User: The target is a YncE family protein from Bacillus cereus.

Target sequence: PFGIALSPNGLTAYVTNFGDNTVSIVNLTTQIITGTIPTFNFPVDIAISPDGLTAYVTNVGDNTVSIVNLTTQAITGTIPAFNFPAYLTLSPNGLTAYVTNHTGNTVSIVSLTTQAITGTISGFN

Starting binder: SKKKRAKKLAKKAKKFKRLYARALDEAADSEEFKNFDPNDKKEIKDFFDAMFEKSPELQESQQELIDLLFNN

Predicted complex (target, then binder):
């Protein structure tokens, strides 16, 4: 496992499996994997929206962020055009993501309402 | 208790994310990263393997998370 995020209610963990291209769903009460979400591409970092309904997973294998519906446990969308996105954080209100592009030393600003990159911060390093 | 375990897991996950970010920043500044092809799947895998190999603290933190998730 590479990345882990906990649901806001503390009952579920989501773990990225870098080499398997999956995310495991872990019931924290029983400590059992209860499901697996497939079809990522070298997934590294993961964050969960404050309402617990959506996860965002960085894929360094194809330079995307996957959008995951946690109720259906399925990828519902993909945001492209990152550059080795290995680190991700969400704003406290869950409306913005900041994705670090390690190949270009920039940060993409992502609107989670429009599911699109809206800006880029550069000048790091 | 379940609540105590969930708080401990959240604390360990936060620690892991901090250690991961630091290790990633250090690895991304290396000569190895400056010369690798980010479209080469093997080089991507080798980059992360080397990052973890060079950071015993990150490896230990990862193992603590695995233990807490699946063992007691």
């Amino acid at each position: 496992p590479f990345g882990i995020a906990l649901s806001p209610n503390g009952l579920t963990a989501y773990v990225t499996n870098f080499g398997d291209n999956t995310v495991s769903i872990v019931n924290l009460t029983t400590q059992i994997i209860t499901g697996t979400i497939p079809t990522f591409n070298f997934p590294v970092d993961i964050a969960i929206s404050p309402d617990g309904l959506t996860a965002y997973v960085t894929n360094v294998g194809d330079n995307t962020v996957s959008i995951v519906n946690l109720t259906t446990q399925a990828i519902t969308g993909t945001i492209p055009a990152f550059n080795f996105p290995a680190y991700l954080t969400l704003s406290p209100n869950g409306l913005t993501a900041y994705v670090t592009n390690h190949t270009g030393n920039t940060v993409s600003i992502v609107s989670l309402t429009t599911q699109a990159i809206t800006g880029t911060i550069s000048g790091f390093n | 208790s379940k609540k105590k375990r969930a708080k401990k897991l959240a604390k360990k996950a936060k620690k892991f994310k901090r250690l991961y970010a630091r290790a990633l920043d250090e690895a991304a500044d290396s000569e190895e990263f400056k010369n690798f092809d980010p479209n080469d799947k093997k080089e991507i895998k080798d980059f992360f393997d080397a990052m973890f190999e060079k950071s015993p603290e990150l490896q230990e933190s990862q193992q603590e998370l695995i233990d807490l998730l699946f063992n007691n």

All structures and binding effects discussed here are computed, not measured.

What does p.Lys41Pro do in the binder's second helix?

Reply: Predicted binding is essentially unchanged, so the starting design remains the current lead. Proline still rests on target Phe42 but loses lysine's hydrogen bonds to target Asn41 and the Gly61 backbone, suggesting that those bonds add little.

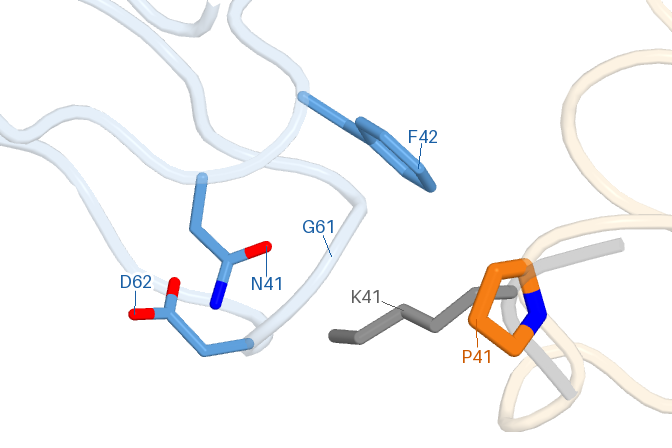
p.Lys41Pro near target Asn41, Phe42 and Gly61, with the old side chain gray, the new one orange and target residues blue. Here and below, any dashes link polar atoms that lie close in one sampled model; only those that persist from model to model count as bonds in the text.

User: What about p.Leu24His + p.Lys41Pro + p.Ile66Glu, one in each helix?

Reply: This variant is predicted to bind far worse. His24 keeps leucine's contacts with target Ala86 and His102, while Glu66 puts a charge against target Pro1, where isoleucine was nonpolar. Binder Phe33 also leaves target Phe84, His102 and Thr103. Pro41 was tolerated alone, which casts suspicion on the other mutations or the combination.

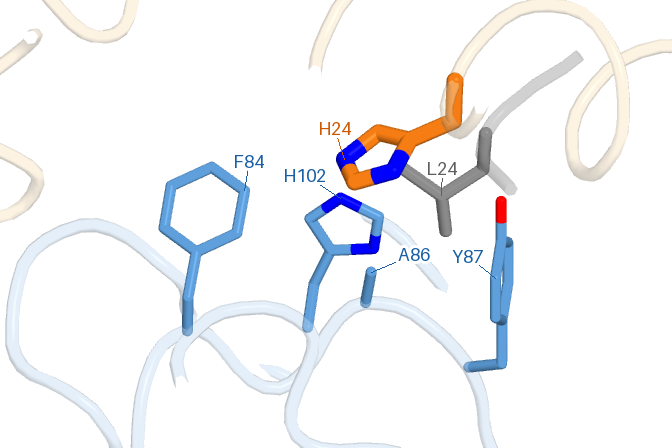
p.Leu24His near target Ala86 and His102.

User: And p.Ala21Met + p.Leu24His, both in the first helix?

Reply: The pair is expected to reduce affinity. Met21 adds a backbone hydrogen bond with target Tyr87, and His24 now touches that ring too. However, binder Lys17 loses contact with it, and binder Tyr20 loses its bond to the backbone of target Ala86. The newcomers may crowd their neighbors.

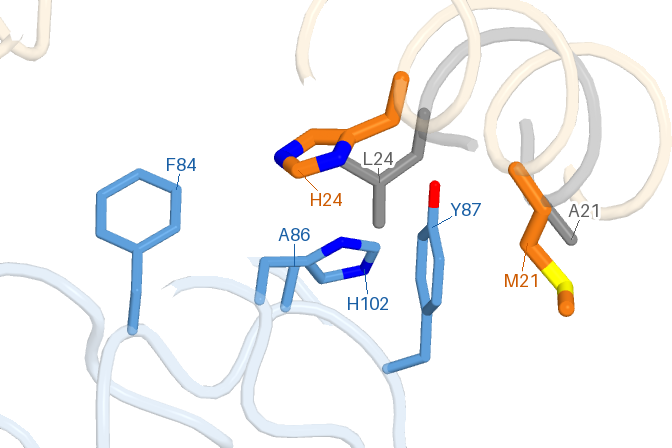
p.Ala21Met + p.Leu24His near target Tyr87 and His102.

User: How does p.Phe16Leu + p.Phe48Tyr fare, in the first and second helices?

Reply: It ranks lower. Phe16 lay against target Phe2, which the smaller leucine only grazes. Tyr48 keeps target Phe2, Phe18 and Phe84 but loses Val44. Giving up the ring at binder position 16 may be costly, though this pair cannot separate the effects.

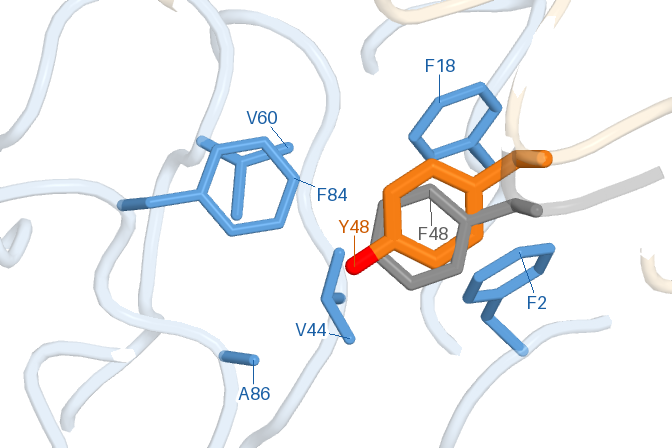
p.Phe48Tyr among target Phe2, Phe18, Val44 and Phe84.

User: What happens with p.Tyr20His + p.Leu24His + p.Lys45Glu?

Reply: The ranking holds about level, and the current lead stays. Both histidines hydrogen-bond to target Tyr87, but their positions lose contact with target Val44 and Ala86. In the second helix, Glu45 touches target Phe42 where lysine touched Phe18. Gains and losses may cancel.

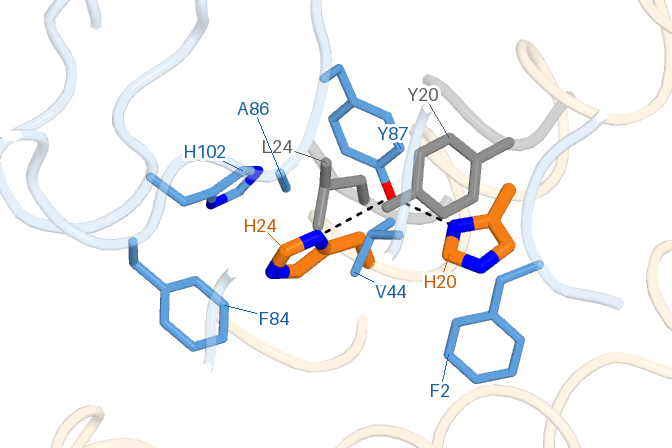
p.Tyr20His + p.Leu24His around target Tyr87.

User: And p.Ala28Ser + p.Lys45Gln + p.Phe48Ile?

Reply: The modelled interface deteriorates sharply. Ser28, in the first helix, gains a hydrogen bond to target His102, and Gln45 stays on target Phe18. But Phe48 reached target Phe2, Phe18, Val44 and Phe84, and isoleucine reaches only Phe18. Underfilling this hydrophobic patch is a plausible cause.

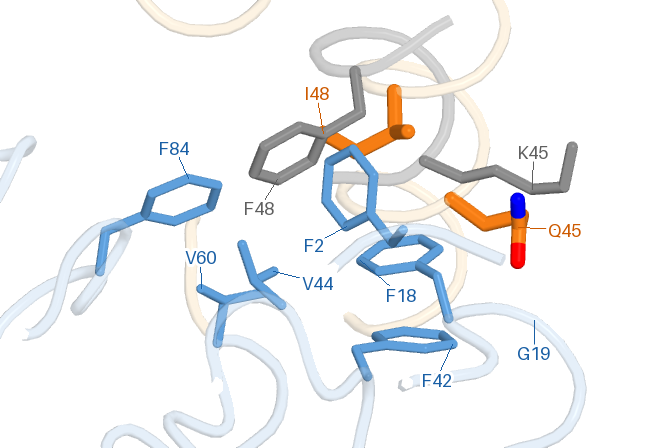
p.Lys45Gln + p.Phe48Ile near target Phe2, Phe18, Val44 and Phe84.

User: What about p.Phe16Tyr + p.Leu19Ile + p.Phe48Tyr?

Reply: This variant is predicted to bind better and becomes the current lead. Tyr16 keeps a ring against target Phe2 and adds a hydrogen bond to its backbone. Tyr48 covers target Phe18, Val44 and Phe84 but leaves Phe2, while binder position 19, in the first helix, has no stable target contact before or after. Binder Asp25 also gains a bond to target His102. Since Tyr48 appeared in a lower-ranked variant too, Tyr16 is the likelier contributor.

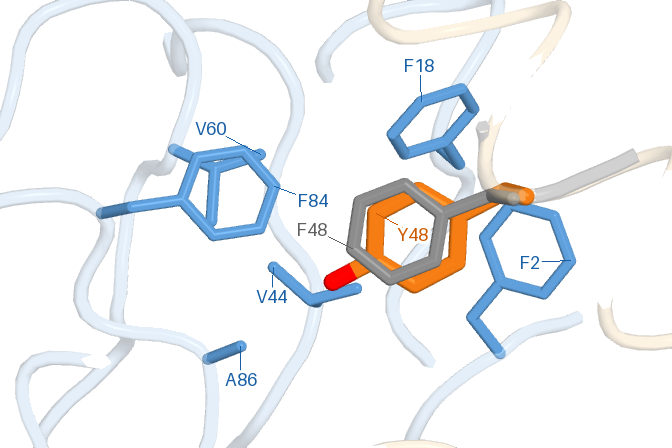
p.Phe48Tyr beside target Phe18, Val44 and Phe84.

User: On that background, what does p.Tyr20His + p.Ile44Leu do?

Reply: It is expected to enhance affinity, and both mutations carry forward. His20 trades tyrosine's bond to the target Ala86 backbone for hydrogen bonding with target Tyr87. In the second helix, Leu44 keeps target Phe42, Val60 and Phe84 but releases Phe18. Binder Pro38 settles on target Phe84 as binder Phe33 leaves. Neither mutation can be credited alone.

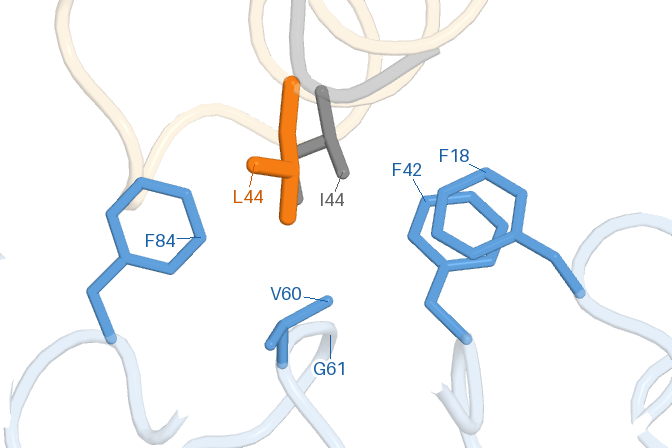
p.Ile44Leu among target Phe18, Phe42, Val60 and Phe84.

User: And p.Leu9Gln, in the first helix?

Reply: Predicted binding weakens greatly. Leucine nestles among target Ile4, Leu6 and Leu28, whereas glutamine touches only Leu6. A polar amide seems poorly suited to this greasy surface.

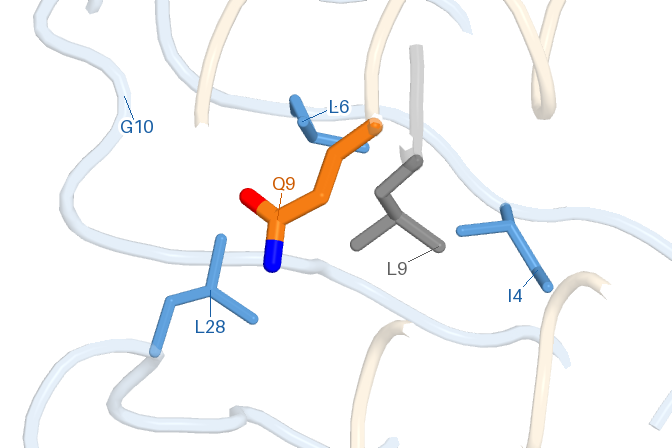
p.Leu9Gln near target Ile4, Leu6 and Leu28.

User: How about p.Leu44Ile + p.Asn72Met?

Reply: It ranks far lower. Ile44 touches the same target residues as leucine, and Met72, at the binder's tail, gives up asparagine's faint contact with target Gln31. Those contacts hardly explain the drop. Elsewhere, binder His20 loses a bond to target Tyr87 and binder Pro38 leaves target Phe84, so isoleucine's branching near the backbone may alter the fit.

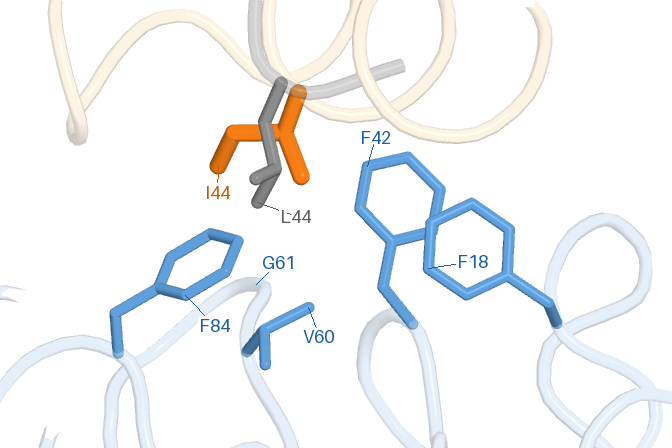
p.Leu44Ile near target Phe42, Val60 and Phe84.

User: What comes of p.Ala21Glu + p.Leu24Tyr?

Reply: The pair is predicted to bind much worse. Tyr24 adds target Phe84 and Ala86 to leucine's contacts, but Glu21 loses alanine's backbone bond with target Tyr87, and binder Asp25 loses its bond to target His102. Extra bulk or charge may fit poorly here.

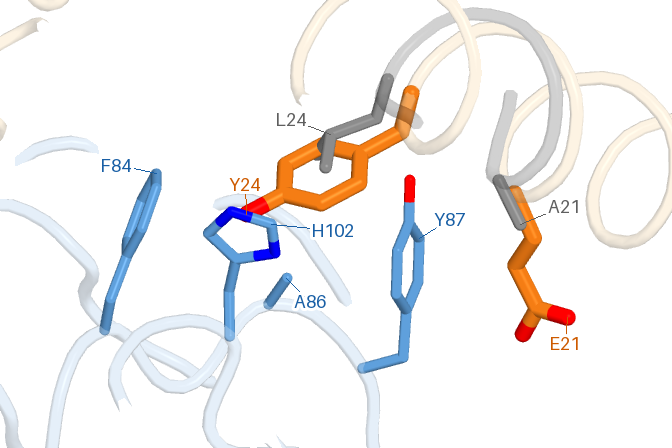
p.Ala21Glu + p.Leu24Tyr near target Phe84, Tyr87 and His102.

User: And p.Arg5Lys + p.Tyr16Phe + p.Leu44Ile?

Reply: A large reduction in affinity is expected. In the first helix, Lys5 hydrogen-bonds to target Gln31, which arginine simply touched, while Phe16 loses the bond to the target Phe2 backbone. Ile44 keeps leucine's partners, yet binder His20 and Pro38 suffer the same losses as in the previous Ile44 variant. That repetition points toward leucine without isolating it.

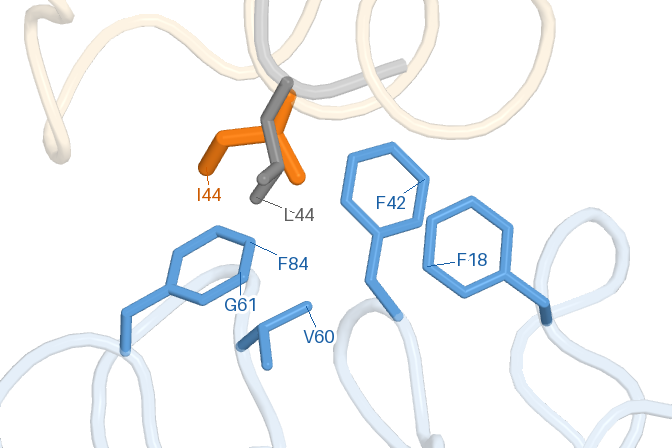
p.Leu44Ile beside target Phe42, Val60 and Phe84.

User: What does p.Ile66Leu do in the third helix?

Reply: It makes no clear difference to the ranking and is not kept. Isoleucine rests on target Phe2 and leucine just brushes it, so close packing here appears dispensable.

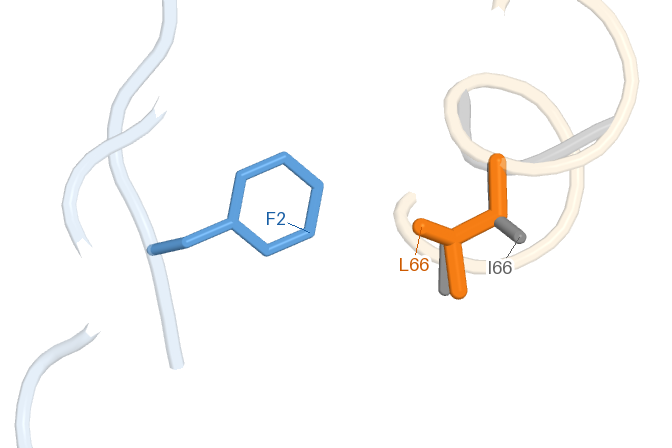
p.Ile66Leu beside target Phe2.

User: And p.Ala6Val, early in the first helix?

Reply: The modelled interface improves, making this the current lead. Valine keeps alanine's contact with target Gly10 and extends to target Leu28, probably burying more nonpolar surface. Binder Lys2 also gains a hydrogen bond to target Thr29, although binder Leu9 loses target Ile4.

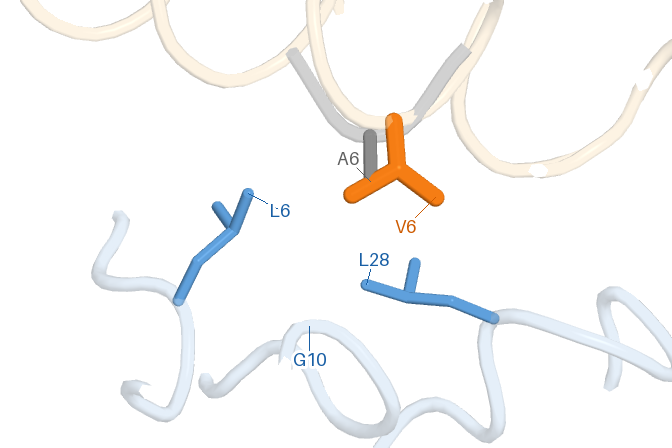
p.Ala6Val near target Gly10 and Leu28.

User: What about p.Leu69Phe, in the third helix?

Reply: It is predicted to weaken binding substantially. The ring keeps leucine's contact with target Ile4 and adds Ala13, Val15 and Leu28. However, binder Val6 loses target Leu28, and binder Lys2 loses its bond to target Thr29. Phenylalanine may be too large, displacing the first helix.

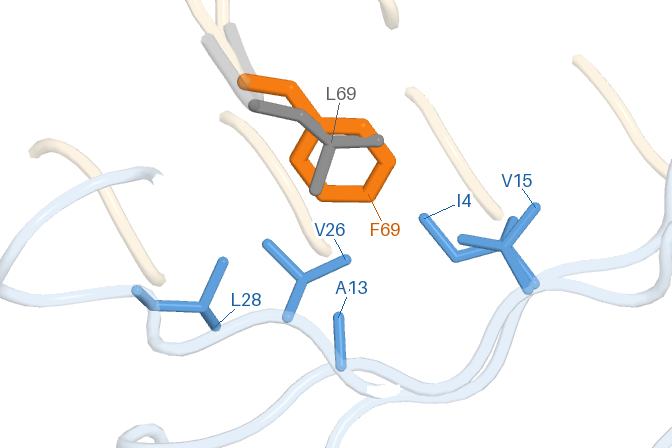
p.Leu69Phe among target Ile4, Ala13, Val15 and Leu28.

User: How does p.Tyr16Phe fare alone?

Reply: It ranks lower. The ring still meets target Phe2, but without the hydroxyl the bond to that residue's backbone disappears. Target Phe2 also exchanges binder Gln62, Leu65 and Ile66 for Tyr48 and Phe52. This isolates a predicted benefit of the hydroxyl, which may hold the target's N-terminal loop in place.

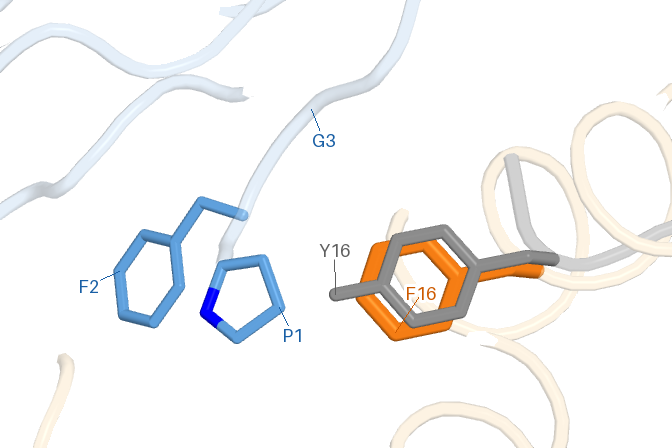
p.Tyr16Phe near target Pro1, Phe2 and Gly3.

User: And p.Asp25Glu + p.Phe36Met?

Reply: This variant is predicted to bind worse. In the first helix, the longer Glu25 loses aspartate's hydrogen bond to target His102. In the following loop, Met36 scarcely reaches target Phe84, where phenylalanine made ring contact. Either loss could be responsible.

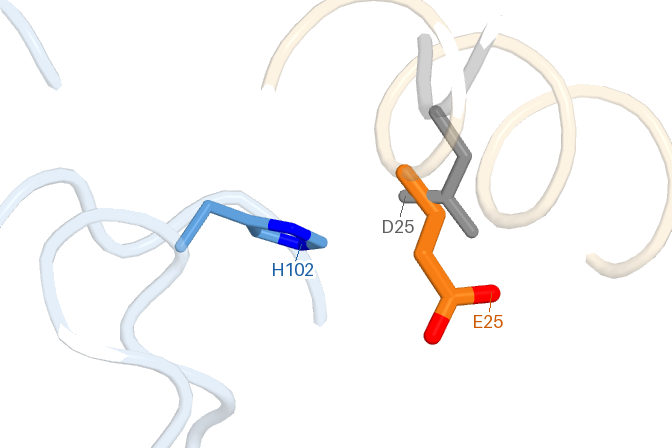
p.Asp25Glu beside target His102.

User: Which design is best overall?

Reply: The current lead, which ranks far above the start and has a confidently predicted interface. It carries p.Ala6Val + p.Phe16Tyr + p.Leu19Ile + p.Tyr20His + p.Ile44Leu + p.Phe48Tyr.

Final binder: SKKKRVKKLAKKAKKYKRIHARALDEAADSEEFKNFDPNDKKELKDFYDAMFEKSPELQESQQELIDLLFNN

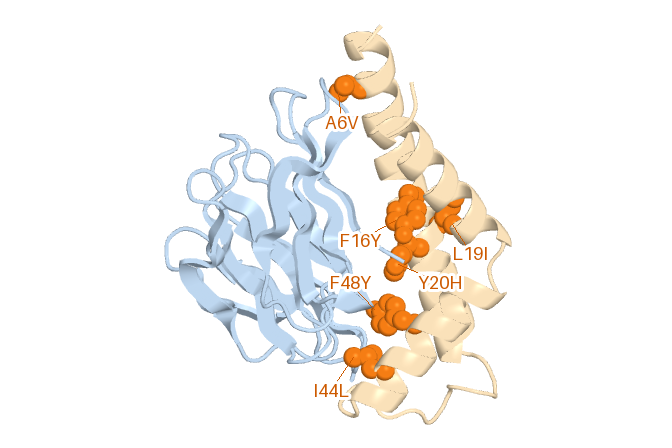
The final complex, with the target pale blue, the binder pale orange and side chains that differ from the start as orange spheres.

User: What does this target want from a binder?

Reply: The predictions favor well-fitted hydrophobic side chains supported by hydrogen bonds. Single mutations give the clearest evidence: binder Val6, Leu9 and Leu69 suit the nonpolar patch around target Ile4, Leu6 and Leu28, and binder Tyr16 supplies both a ring and a hydroxyl for target Phe2.

Combined mutations suggest, less firmly, an aromatic at binder position 48 for target Phe18, Val44 and Phe84, with binder Leu44 and Phe36 also covering target Phe84. Binder His20, Ala21 and Leu24 fit around target Tyr87, and binder Asp25 bonds to target His102. Binder Lys17 forms a salt bridge with target Asp45, though no variant tests it.

The predictions disfavor polar glutamine at binder position 9, bulky phenylalanine at 69 and removing the hydroxyl at 16, and probably also larger residues at 21 or isoleucine at 44 or 48. Added contacts can accompany weaker predicted binding, especially when neighboring residues lose theirs.